Scientist: An arginine stands out in this site on a bacterial antibiotic biosynthesis monooxygenase, meeting the starting minibinder through packing, a salt bridge and a hydrogen bond.

The target is: MFVIAGTIAVDPSKRAQAVEPAAEMMRETRKEPGNLDYAFSLDMGEPGTIRVFEQWESQEALDLHFASPHMARFRETLGELGITGMNMQRYEIESVGPLF

The starting binder is: MEILAAGRDYLRSALRKLRRMSSREAREARRIIAEELAEIERAAREIAAEGGDSPEARARILELARRIGRLGDLDLEVLPSHPQ

In silico complex, binder last:
Amino acid sequence: MFVIAGTIAVDPSKRAQAVEPAAEMMRETRKEPGNLDYAFSLDMGEPGTIRVFEQWESQEALDLHFASPHMARFRETLGELGITGMNMQRYEIESVGPLF
Amino acid sequence: MEILAAGRDYLRSALRKLRRMSSREAREARRIIAEELAEIERAAREIAAEGGDSPEARARILELARRIGRLGDLDLEVLPSHPQ
């Protein structure tokens, strides 16, 4: 089990146009076997920054995700909007549980 | 092999788009994607021709899916928002 987290940057004037395509991407990804969480969030302090958080059971699940039809559609949307940066990191997770 | 179909279609469409761009970065991305996609297409045909259901074939399919992901990100990095 592991987490992928990071940022996608778009021109702040275009971020409203990303909302519905990002929502569709989240809905389809959450249906995938082996996806445990998948979220896009607007950064309240950095205009144009979209925060990404993903949790996956296995590398196999992630590999299949990369080739999915909804990933292909989402890449097309990002290409039309124009992204100014993308920085994604992988975190190997030792354990997950309640904060307390 | 339907697992790879959408990603392969995306990369074919990306190549058509990149042919219309003139930046050095777009030409280099087009070259890399064209070369890698040809290898992916050959590997996919080989797996299908050999019956395709072994653990070894599954590992090869997953590797092709990873390569598709990397090439998809490369296509995005040469978007019109970068300097020409």

Colleague: That is the target's Arg75, on a largely helical surface covered by the binder's first and third helices. Every structure and binding outcome here is a computer prediction rather than a measurement.

Scientist: The opening round is Y10F. Binder Tyr10, in the first helix, lies against target Ala72, Arg75 and Glu76. What happens?

Colleague: The modelled interaction gets much weaker, and no reliable pose emerges. Only the hydroxyl is removed, which suggests that a polar tip matters beside these charged residues.

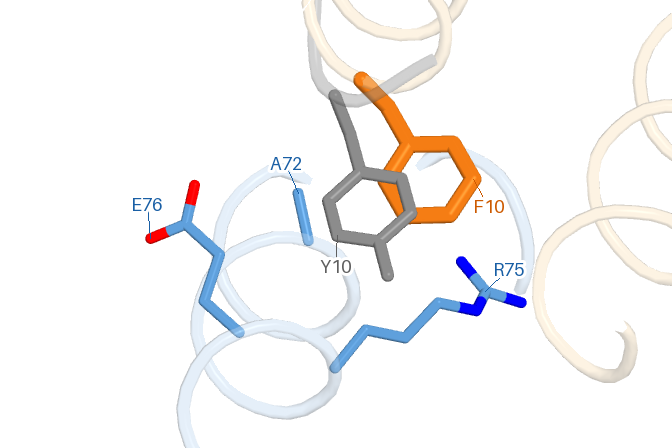
Y10F laid onto the earlier pose near target Ala72, Arg75 and Glu76, with the old side chain gray, the new one orange and target residues blue. These views use one predicted model apiece and draw its polar contacts as dashes; the description keeps to bonds found in a majority of the models.

Scientist: In the binder's third helix, Arg58 forms a salt bridge with target Glu60. What does R58Y do?

Colleague: It is predicted to weaken binding, and the binder's placement becomes uncertain. A neutral ring is probably a poorer partner for that carboxylate.

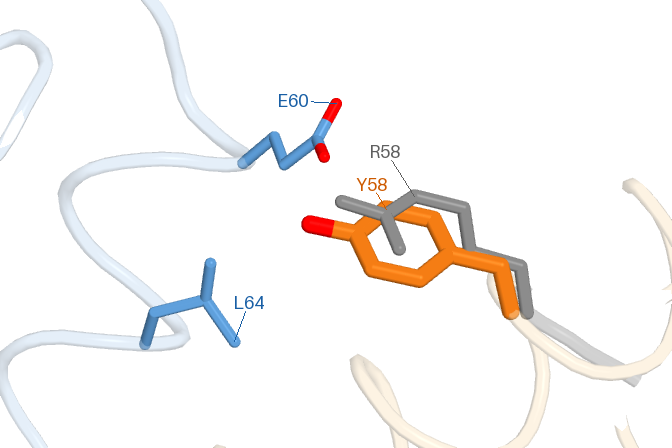
R58Y laid onto the earlier pose, with target Glu60 and Leu64.

Scientist: And L4V? The binder's Leu4, in the first helix, only grazes target Ala67.

Colleague: Predicted binding falls sharply, with no dependable pose. So faint a contact doesn't explain it, though valine's lower helix propensity may contribute.

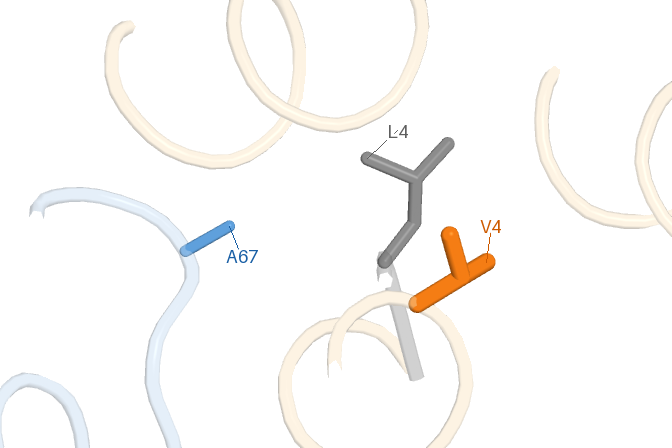
L4V beside target Ala67.

Scientist: Binder Ser81, late in the third helix, brushes target Gly82, Ile83 and Thr84. How does S81L fare?

Colleague: The modelled interaction stays about the same. Leucine rests on target Gly82, apparently adding little, and the change is not kept.

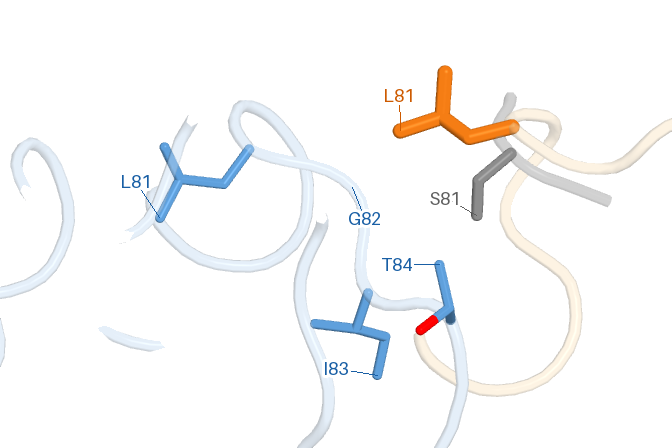
S81L with target Leu81, Gly82, Ile83 and Thr84.

Scientist: What about G7Q? Gly7, in the binder's first helix, makes a glancing contact with target Ala67.

Colleague: It is predicted to weaken binding greatly. No convincing complex forms, perhaps because the helix passes too close to the target to fit glutamine.

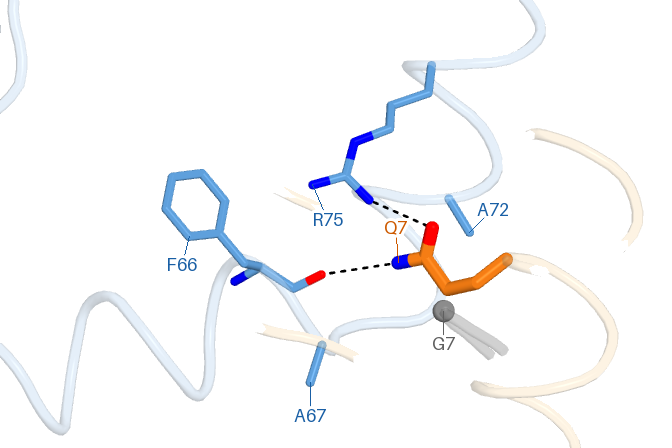
G7Q among target Phe66, Ala67, Ala72 and Arg75.

Scientist: Leu62, in the binder's third helix, sits against target Glu60, Asp63 and Leu64. What comes of L62R?

Colleague: The modelled interaction gets weaker, and the pose is unresolved. Despite the nearby acids, a long charged side chain may fit poorly beside the target's hydrophobic Leu64.

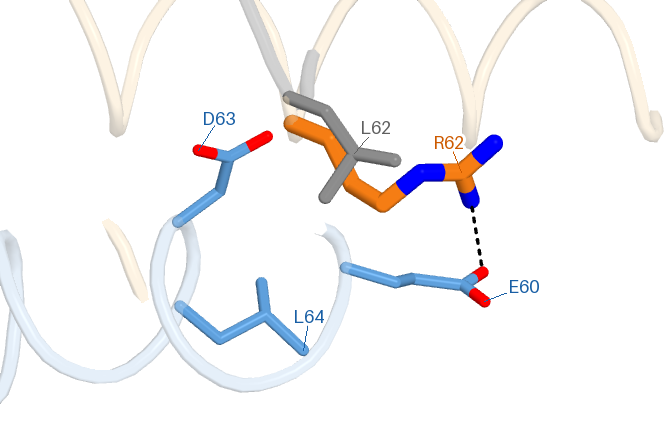
L62R facing target Glu60, Asp63 and Leu64.

Scientist: And A6Y, where the binder's first helix rests Ala6 on target Pro69?

Colleague: Binding is expected to be far weaker. There is no trustworthy pose to inspect, but tyrosine probably overfills a space suited to a methyl group.

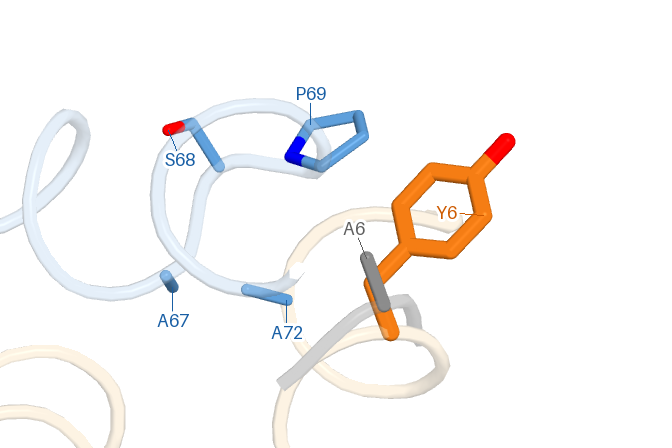
A6Y near target Ala67, Ser68, Pro69 and Ala72.

Scientist: Pro80, in the binder's third helix, has no consistent contact with the target. What does P80A do?

Colleague: It is predicted to strengthen binding greatly, and this becomes the running best. Ala80 settles against target Ile83 and Thr84. Proline lacks the amide hydrogen used in helical hydrogen bonds, so alanine may let this end of the helix form better and reach the target.

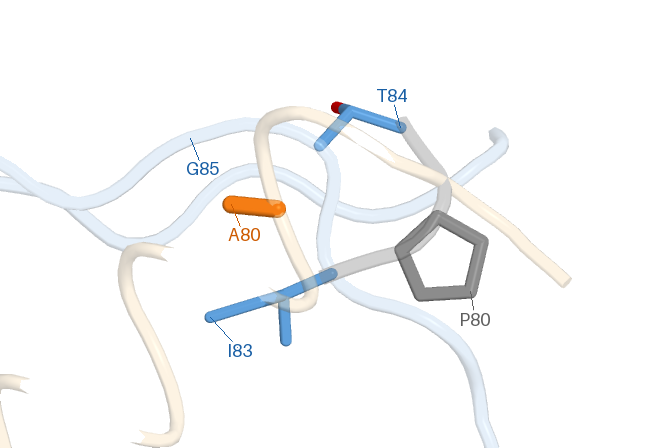
P80A with the old binder laid onto the new pose, beside target Ile83, Thr84 and Gly85.

Scientist: With P80A carried forward, how does R58Q fare? Binder Arg58 still pairs with target Glu60.

Colleague: The modelled interaction is weaker than in the running best. Glutamine finds no lasting contact, presumably for lack of charge and reach. Binder Ile68 now touches target Ala67, but that appears not to compensate.

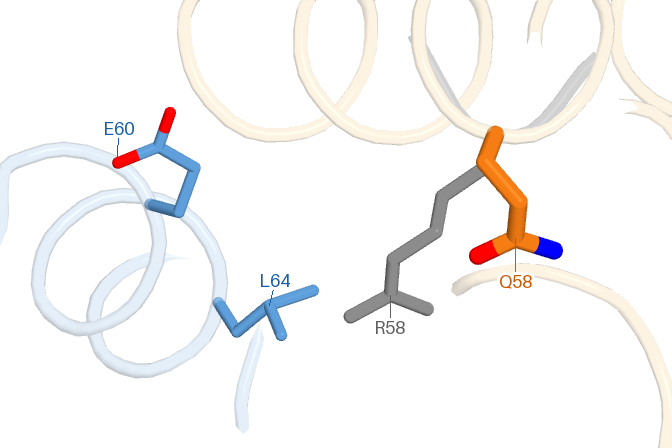
R58Q near target Glu60 and Leu64.

Scientist: In the running best, binder Leu62 touches target Glu60 and Leu64. What about L62F?

Colleague: Predicted binding is essentially unchanged, so leucine stays. Phenylalanine keeps those neighbours and adds target Asp63, while binder Arg58 loses its salt bridge to Glu60. The gain and loss may cancel.

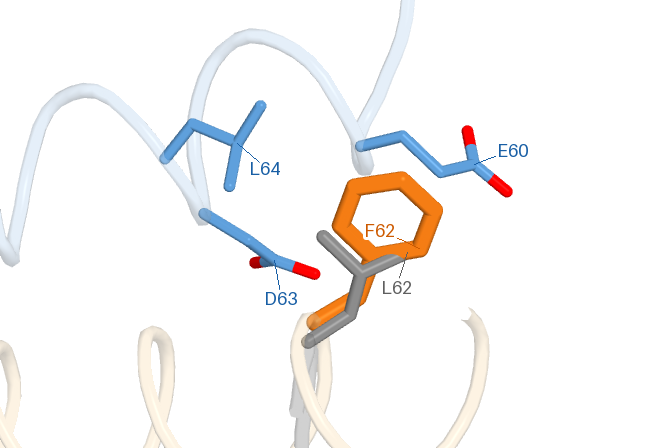
L62F against target Glu60, Asp63 and Leu64.

Scientist: Asp73, in the binder's third helix, forms a salt bridge with target Arg75 and touches Met86. What follows from D73E?

Colleague: The modelled interaction gets weaker. The salt bridge survives, but the Met86 contact goes, as does the backbone hydrogen bond from binder Gly69 to target Arg75. The extra methylene may nudge the arginine out of position.

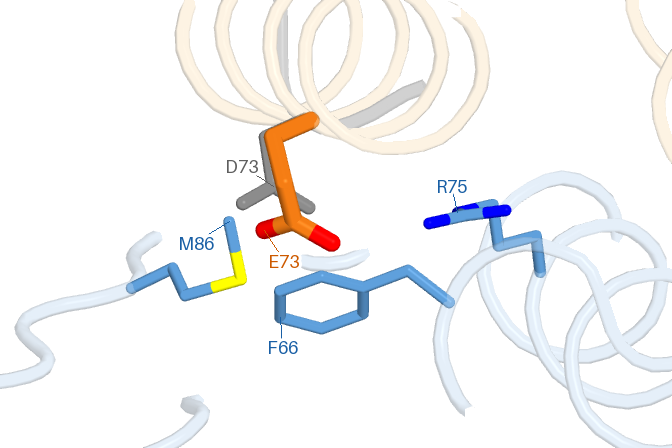
D73E with target Phe66, Arg75 and Met86.

Scientist: And R58K, again at the binder arginine paired with target Glu60?

Colleague: This is predicted to weaken binding. Lysine retains the charge yet makes no stable contact, suggesting that arginine's longer reach and broad guanidinium group matter.

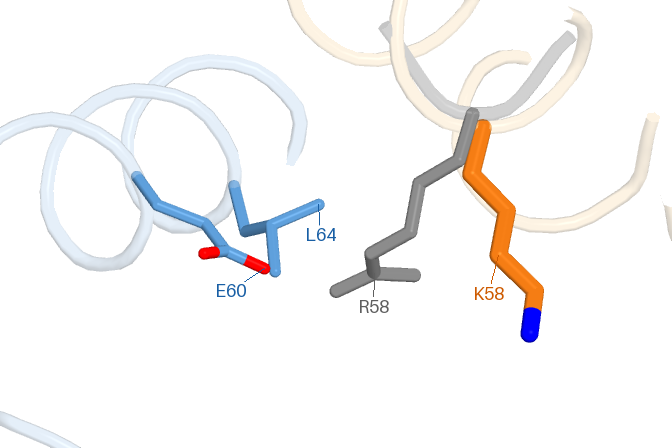
R58K near target Glu60 and Leu64.

Scientist: Arg66, in the binder's third helix, lies against target Asp63 and forms a salt bridge with it. What does R66K do?

Colleague: The modelled interaction gets much weaker. Lysine still touches Asp63, but the salt bridge is gone. Its amine probably cannot reproduce the way guanidinium engages the carboxylate.

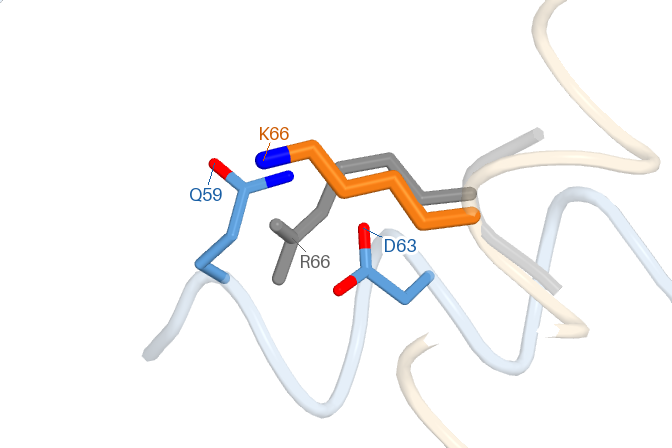
R66K beside target Gln59 and Asp63.

Scientist: What about A80E, at the binder alanine resting on target Ile83 and Thr84?

Colleague: Predicted binding weakens greatly. Glutamate keeps those contacts and reaches target Gly85, while binder Leu76 loses target Met86. The cost may lie in partly burying an unpaired charge.

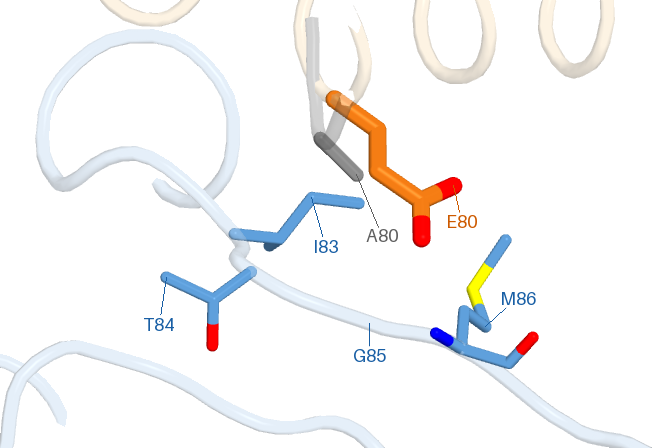
A80E along target Ile83, Thr84, Gly85 and Met86.

Scientist: Leu76, in the binder's third helix, nestles among target Arg75, Leu78 and Met86. How does L76H fare?

Colleague: The modelled interaction is far weaker, with no clear placement for the binder. A polar, flat imidazole likely suits this largely hydrophobic patch poorly.

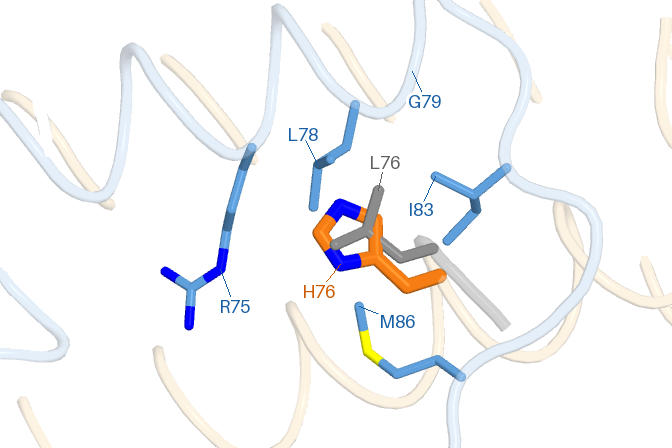
L76H among target Arg75, Leu78, Gly79, Ile83 and Met86.

Scientist: And L62A, at the binder leucine touching target Glu60 and Leu64?

Colleague: The modelled interaction gets much stronger, and the change is kept. Ala62 retains those neighbours, while binder Ala65 shifts from target Asp63 to Leu64. Binder Asp73 loses its salt bridge to target Arg75, and binder Leu76 leaves target Met86, so the contacts alone don't explain the gain. Alanine may allow a closer seating than leucine, phenylalanine or arginine.

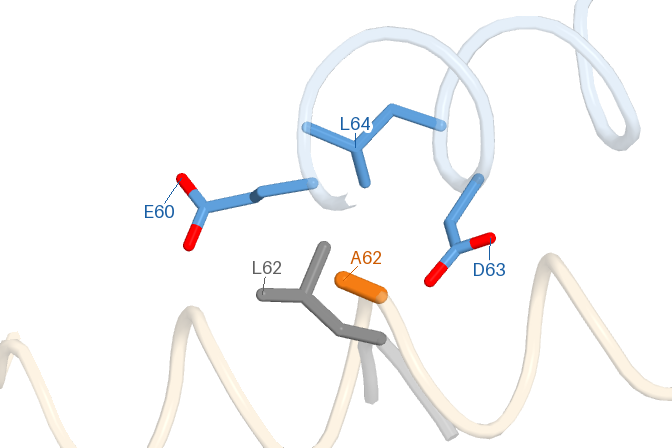
L62A facing target Glu60, Asp63 and Leu64.

Scientist: Which design is best overall?

Colleague: P80A+L62A, which has a confidently modelled interface and is predicted to bind much more strongly than the start.

Its sequence is: MEILAAGRDYLRSALRKLRRMSSREAREARRIIAEELAEIERAAREIAAEGGDSPEARARIAELARRIGRLGDLDLEVLASHPQ

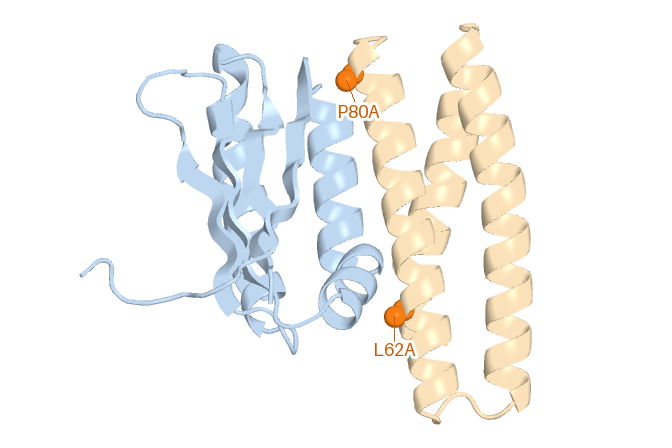
The final complex, with the target pale blue, the binder pale orange and the side chains changed by P80A+L62A as orange spheres.

Scientist: So what does this target want from a binder?

Colleague: The predictions favor surrounding target Arg75 with the binder's Tyr10, hydroxyl included, a hydrophobic Leu76 and the backbone of Gly69. Nearby, binder position 73 does better as aspartate than glutamate, although its salt bridge appears dispensable. Opposite the target's acids they favor arginine, with binder Arg66 forming a salt bridge to Asp63 and binder Arg58 lying against Glu60, even without a salt bridge.

They also favor small binder residues: Ala6 against target Pro69, Gly7 by target Ala67, Ala62 beside target Leu64, and Ala80 on target Ile83. In the binder, they argue against bulk at 6 or 7, valine in place of Leu4, arginine at 62, histidine at 76, proline or glutamate at 80, and lysine as a stand-in for arginine at 58 or 66.